# Editing a nanobody against an OmpR/PhoB-type domain

The target was an OmpR/PhoB-type domain-containing protein from Arcobacteraceae.

Target sequence: MYYFDSKTITFNNCVVALTKKELEVLDILCKNINKNISYEYLKDIVWINKNISDSTVQNVVSRLKKKLDDINIENISNFGYVLKK

Starting nanobody, numbered sequentially along the chain: QVQLQESGGGLVQAGGSLRLSCAASGRTSSIIAMGWFRQAPGKEREFVAAINFLFDTIKYVDSVKGRFTISRDNSKNTVYLEMNSLKPEDTAVYYCGATTVLPKSISDIRALWYWGQGTQVTVSS

Folding the sequences together gives this model.
């Protein structure tokens, strides 16, 4: 069961199987609806700046989009992503 | 855990309008989506419109786009369905649904919905 509030999304209430990285990215985007989130911010928070490529982040976001039909994540060229309302 | 109460159904002539309301009670802080489904006699329940509260997205079935508007009032845990330009084929029992589990799609009737009792909408020629 999800307890949705302004802070967290619990993993155990998701019908769709999301990986830990997918949940961490999703959580950041959902807390920042309509705000641009950089690749570097995602790398710092989710991967703890382990020198991963932009394509690693892109793959996680791509899987989120495929797994969740209702989500509107837009790519911001040369910057990152935004979850749009 | 979640209880839903629909209201606003009735009999209306084609071209007319109705506004449905659905008030949620119980563990409402765990609701992540609410919406409307409908069931005509002899048919399966079908998706009409819903709001995903987690992503702030709205979806409609194609046959109601431009005629129906779904909205919410966060302070009352209530969703509304404003139905305009009603047609006889809109005749059905309209069910409010709410889910506490993130589905792949809020248009999927197979998601884990709590259901209201339904409200009858009848559109005469």
């Amino acid at each position: 069961m999800y307890y949705f509030d302004s802070k967290t999304i619990t993993f155990n209430n998701c019908v769709v199987a999301l990986t830990k990285k997918e949940l961490e990215v999703l959580d950041i985007l959902c807390k920042n609806i309509n705000k641009n989130i950089s690749y570097e911010y995602l790398k710092d928070i989710v991967w703890i700046n382990k020198n991963i490529s932009d394509s690693t982040v892109q793959n996680v976001v791509s899987r989120l989009k495929k797994k969740l039909d209702d989500i509107n994540i837009e790519n911001i060229s040369n910057f990152g992503y935004v979850l749009k309302k | 855990q979640v209880q839903l109460q629909e209201s606003g159904g009735g009999l209306v002539q084609a071209g007319g309008s109705l506004r449905l309301s659905c008030a949620a009670s119980g563990r409402t802080s765990s609701i992540i989506a609410m919406g409307w489904f409908r069931q005509a006699p002899g048919k399966e329940r079908e998706f009409v419109a819903a709001i995903n509260f987690l992503f702030d997205t709205i979806k409609y079935v194609d046959s109601v786009k431009g005629r129906f508007t779904i909205s919410r009032d966060n302070s009352k845990n209530t969703v509304y369905l404003e139905m305009n330009s009603l047609k006889p084929e809109d005749t059905a029992v309209y069910y409010c649904g709410a889910t506490t589990v993130l589905p792949k799609s809020i248009s999927d009737i197979r998601a884990l919905w709590y259901w209201g009792q339904g409200t009858q909408v009848t559109v005469s020629s």

Every structure and binding effect described here was predicted by computation, and none was measured.

## Design 1: K104R and S105R

Both edits fell in the nanobody's CDR3. K104 had formed a salt bridge with target D69 and hydrogen bonds to the backbone of target K66 and D69, while S105 rested against D69. The pair was expected to leave the complex about as strong as that of the parent sequence, here the starting nanobody.

R104 preserved the lysine's bonds and reached target C14 and K67, and R105 added a salt bridge to D69. However, the pose shifted, and binder N52, T57 and K59 lost hydrogen bonds to target D69 and D70. Gains and losses may have cancelled, and neither edit was kept.

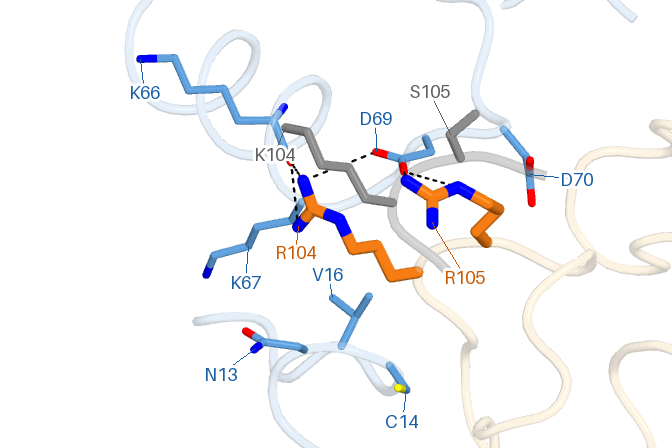
K104R and S105R near target C14, K66, K67, D69 and D70, with old side chains gray, new ones orange and target residues blue. The close-ups each come from a single predicted structure, whose polar contacts are dashed; the discussion ignores those that don't recur across predictions.

## Design 2: D56Y and S105F

D56, in CDR2, had touched target I33 and K85, and S105 had touched target D69. This variant's predicted binding was far weaker than that of the parent sequence.

It could not be placed reliably on the target, so its contacts were unknown. Two aromatic rings may have been too bulky beside these largely charged loop residues, but either edit could have been responsible. Both were dropped.

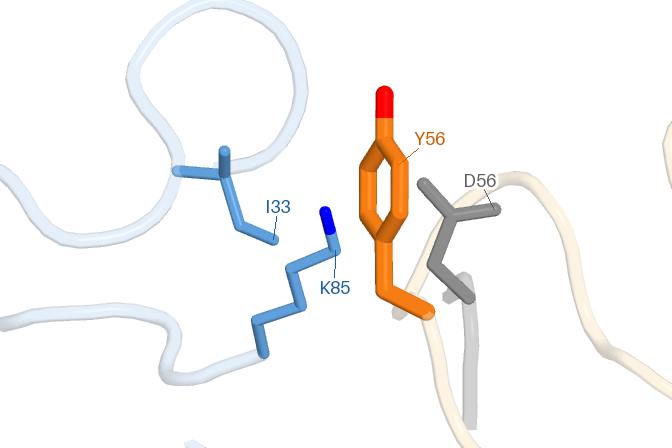
D56Y beside target I33 and K85.

## Design 3: V101Q

V101, in CDR3, had leaned against target V15. Given V101Q, the variant was expected to roughly equal the parent sequence in binding.

Glutamine maintained that contact, although binder L54 and K59 lost some of theirs. Touching V15 apparently did not require a strictly hydrophobic side chain. The edit was not adopted.

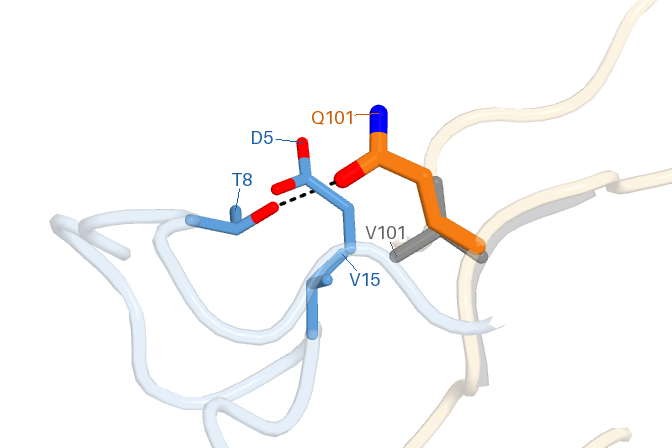
V101Q near target D5, T8 and V15, with the old binder superimposed on the new pose.

## Design 4: L102M and K104N

L102, in CDR3, had touched target C14 and L68 and formed a backbone hydrogen bond with target V15. K104 had held its salt bridge to target D69. The variant's affinity was estimated to be lower than that of the parent sequence.

The pose shifted, and M102 retained only L68. N104 hydrogen-bonded to the backbone of target K67 and D69 but, being neutral, could not form the salt bridge. Losses at either position could explain the decline, and both edits were discarded.

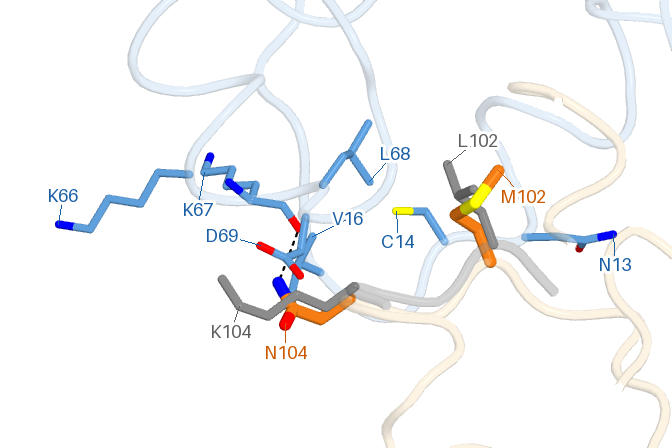
L102M and K104N near target C14, K67, L68 and D69.

## Design 5: I32P and S105E

I32, in CDR1, had only grazed target Y2, while S105 lay against target D69. When these edits entered the parent sequence, predicted binding weakened sharply.

No dependable binding arrangement emerged. Glutamate may have been repelled by the acidic D69 and D70 of the target, or proline may have distorted CDR1. Neither was retained.

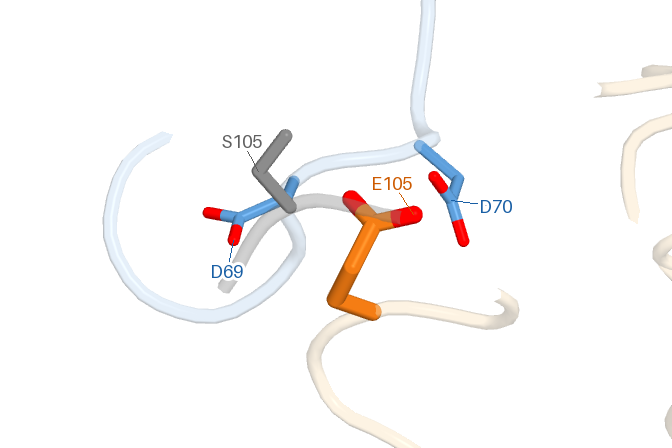
S105E beside target D69 and D70.

## Design 6: V101L and K104G

V101 had contacted target V15, and K104 had bonded to target K66 and D69. These edits were expected to weaken the complex greatly.

The variant's position on the target was uncertain. Glycine removed the charged side chain and probably loosened CDR3, a plausible cause, although the larger leucine could have contributed. The parent sequence stayed unchanged.

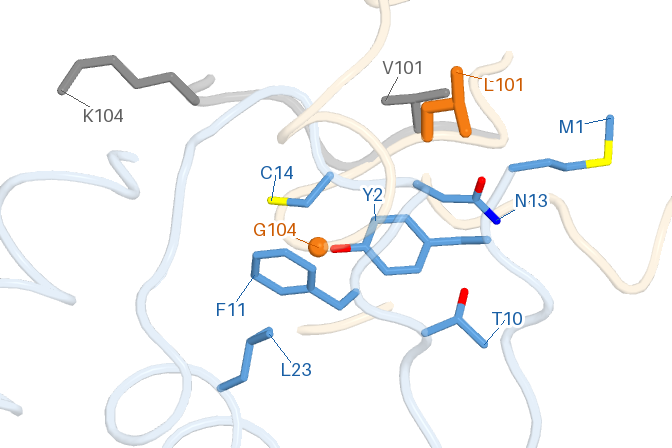
V101L and K104G, overlaid on the earlier pose, with target residues including F11, N13, C14 and L23.

## Design 7: D56A and L102W

D56 had touched target I33 and K85. L102 had touched target C14 and L68, with a backbone bond to target V15. Binding of this variant was predicted to be stronger than that of the parent sequence.

In a shifted pose, W102 contacted target V16, L18, L23, L26 and L68 and made its backbone bond with V16. A56 kept only K85. Binder K104 and R110 gained contacts with target C14, while N52, L54 and K59 each lost an interaction. The broad tryptophan ring probably suited this leucine-rich patch, though its effect was not separated from that of D56A. Both edits were carried forward.

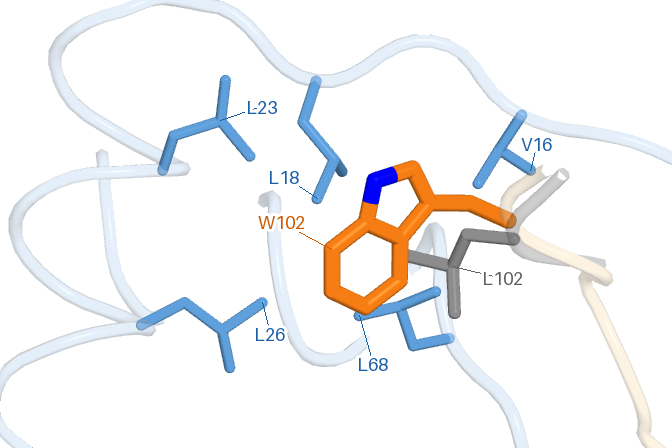
L102W among target V16, L18, L23, L26 and L68, with the old binder superimposed on the new pose.

## Design 8: A111Y

A111, in CDR3, had lain just within reach of target C14 and V15. With tyrosine there, the variant was expected to fall far short of the parent sequence in binding.

No trustworthy complex was obtained. Because this edit came alone, it suggested that there was little room for a large ring, either against the target or within CDR3 itself. Alanine stayed.

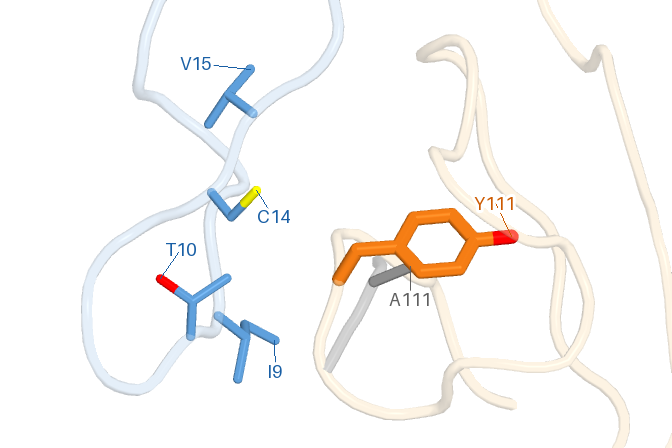
A111Y near target I9, T10, C14 and V15.

## Design 9: F55N and R110S

F55, in CDR2, had nestled among target L26, C30, L68, D70 and I71. R110, in CDR3, had touched target C14. The variant's affinity was estimated to be far below that of the parent sequence.

The prediction did not settle on a credible pose. A small polar asparagine would cover the mostly hydrophobic site of F55 poorly, but shortening R110 may also have mattered. Both edits were dropped.

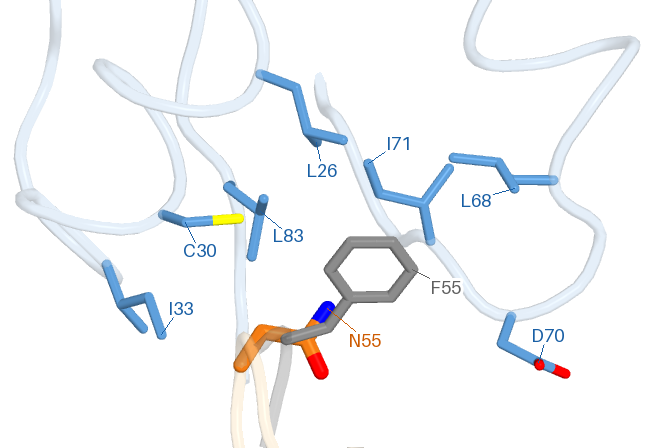
F55N, overlaid on the earlier pose, among target L26, C30, L68, D70, I71 and L83.

## Design 10: A111M and L112Y

A111 had brushed target C14 and V15, and its CDR3 neighbour L112 had rested on V15. When both were replaced, modelled binding fell steeply.

The variant had no well-defined placement. Crowding at position 111 would agree with the result for A111Y, although L112Y could not be cleared of a role. Neither edit was kept.

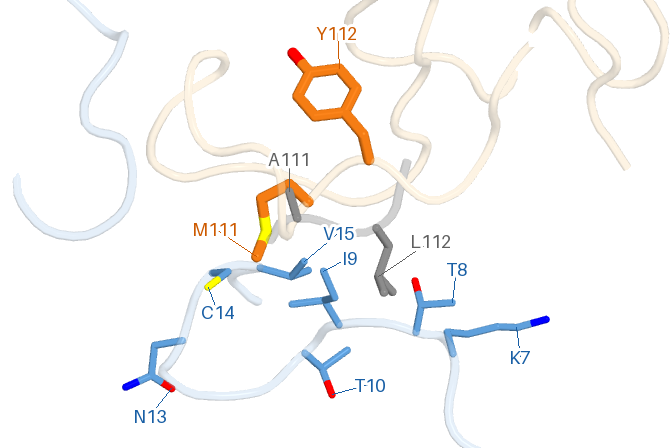
A111M and L112Y, overlaid on the earlier pose, near target I9, T10, C14 and V15.

## Design 11: L54M and S105R

In the current parent sequence, L54 of CDR2 had only skimmed target C30 and I33, and S105 had only skimmed target D69 and D70. The edits were expected to strengthen the complex.

M54 remained peripheral, whereas R105 lay against D69 and formed a salt bridge with it. Binder K59 traded its salt bridge with D70 for simple contact, and W102 and I106 each lost a contact. The new charge pair was the likelier source of the gain, but L54M came with it, and S105R had brought no net benefit alongside K104R in design 1. Both edits joined the parent sequence.

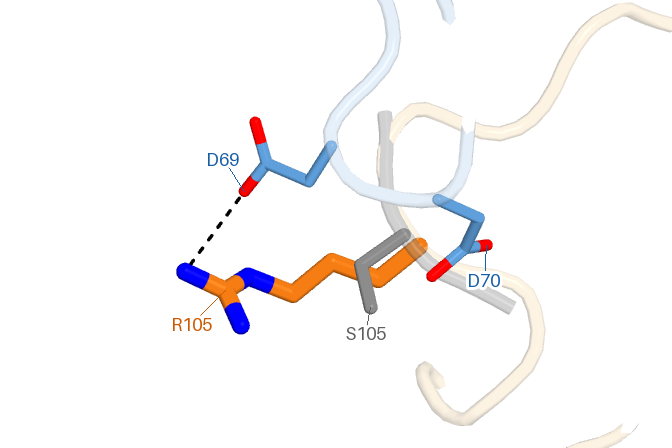
S105R beside target D69 and D70.

## Design 12: P103L and I106N

In CDR3, P103 had made glancing contact with target C14, V15 and L68, while the backbone of I106 hydrogen-bonded to target D70. This variant's computed binding was much weaker than that of the parent sequence.

Its pose was too uncertain to interpret. Proline may have held the loop in shape between W102 and K104, or isoleucine may have supported it further along. Both original residues stayed.

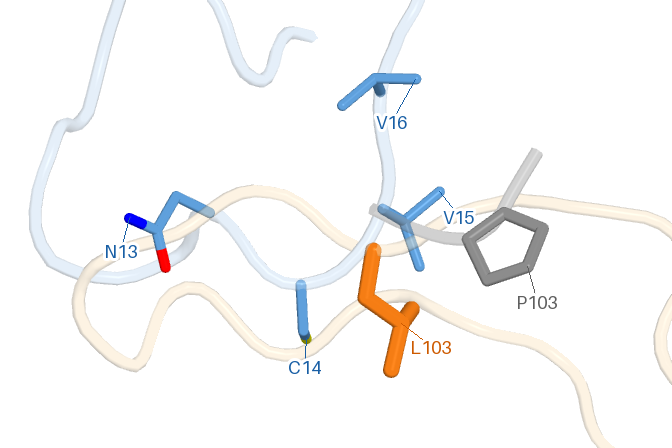
P103L, overlaid on the earlier pose, near target N13, C14, V15 and V16.

## Design 13: W102L and K104R

W102 had contacted target L18, L23, L26 and L68, with a backbone bond to V16. K104 had touched target C14, V16 and D69, bonded to the K66 backbone and formed a salt bridge with D69. Given these edits, the variant was expected to bind less well than the parent sequence.

L102 touched V16, L18 and L68 but did not reach the helical L23 and L26. R104 kept the lysine's bonds, while binder F55 and T57 lost interactions. The smaller side chain at 102 was the more likely cause, consistent with design 7, though it was not tested alone. Neither edit was kept.

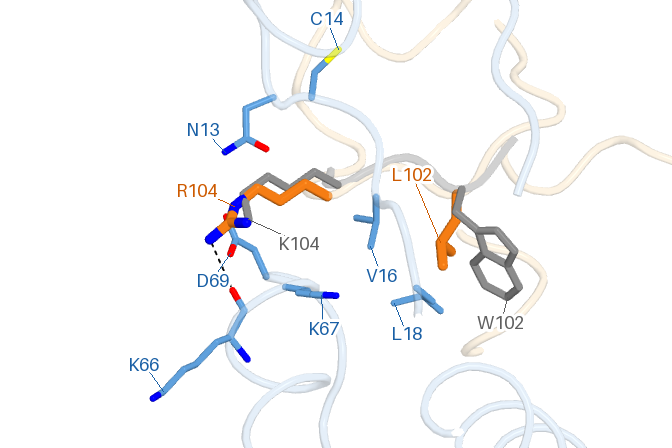
W102L and K104R near target C14, V16, L18, K66, K67 and D69.

## Design 14: R105H

R105 had rested against target D69 and formed a salt bridge with it. The R105H variant's affinity was estimated to be lower than that of the parent sequence.

Histidine still touched D69 but offered a hydrogen bond in place of the salt bridge. Since histidine is mostly uncharged at neutral pH, this single edit supported the value of a positive charge here. Arginine was retained.

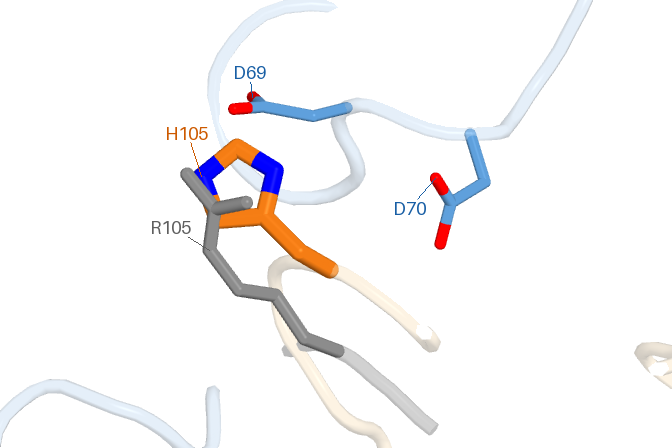
R105H beside target D69 and D70.

## Design 15: L112F

L112 had rested on target V15. When phenylalanine was introduced there, predicted binding improved over that of the parent sequence.

F112 made no persistent contact with the target, so the contacts did not explain the gain. An effect on the shape of CDR3 was possible but unproven. The edit was carried forward.

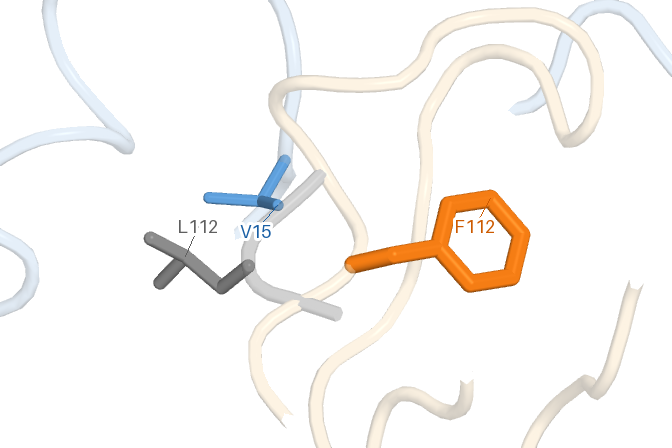
L112F with target V15.

## Design 16: V101Q and W113H

V101 had touched target V15, and W113, in CDR3, had touched target I9. The pair was expected to leave the strength of the complex essentially unchanged.

Q101 again preserved the V15 contact, while H113 lost I9 and only grazed V15. The contact with I9 therefore seemed dispensable in this setting. Neither edit was adopted.

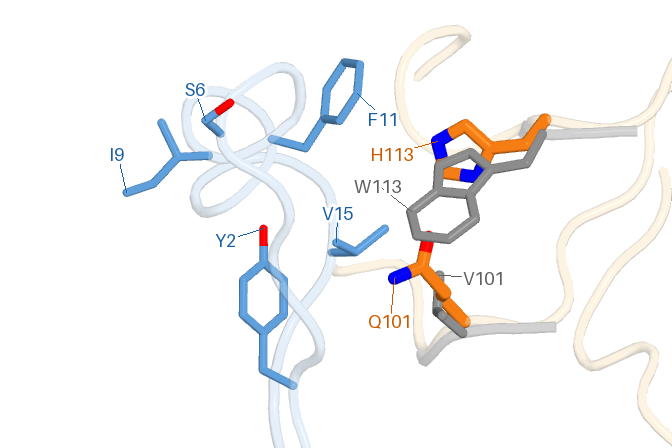
V101Q and W113H near target I9, F11 and V15.

## The best design and what the target wants

Design 15 was the best overall, carrying L54M, D56A, L102W, S105R and L112F. Its complex was modelled with confidence, and its predicted binding was far stronger than that of the starting nanobody.

Final sequence: QVQLQESGGGLVQAGGSLRLSCAASGRTSSIIAMGWFRQAPGKEREFVAAINFMFATIKYVDSVKGRFTISRDNSKNTVYLEMNSLKPEDTAVYYCGATTVWPKRISDIRAFWYWGQGTQVTVSS

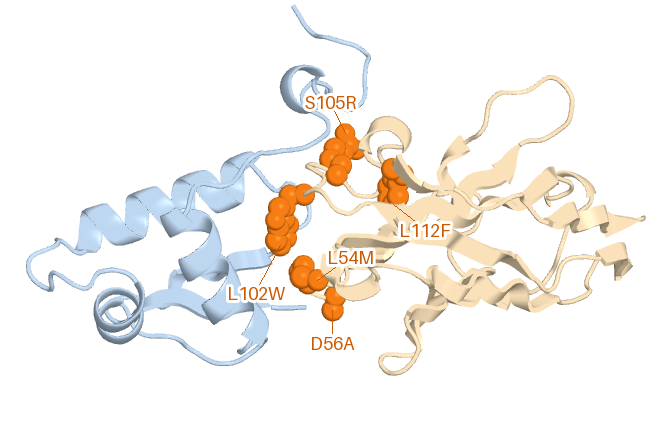
The whole final complex, with the target pale blue, the binder pale orange and side chains that differ from the start shown as orange spheres.

The predictions favored large hydrophobic side chains at two binder positions: W102 against target L18, L23, L26 and L68, and F55 against target C30, I71 and L83. Every variant that reduced either ring fared worse, although each carried a second edit.

They also favored positive charge beside target D69. Binder K104 supplied a salt bridge, and arginine outperformed histidine at 105, even though R105 showed only simple contact with D69 in the final model. Hydrogen bonds involving backbone atoms completed the interface, linking binder W102 to target V16, K104 to target C14, K66 and D69, and T57 and I106 to target D70.

Binder position 101 accepted valine or glutamine, and phenylalanine was preferred to leucine at 112 for reasons the contacts did not reveal. The predictions argued most directly against bulk at 111 and against losing the charge at 105. On the weaker evidence of paired edits, they also discouraged a neutral residue at 104, an acidic or bulky aromatic one at 105, and replacing P103 and I106.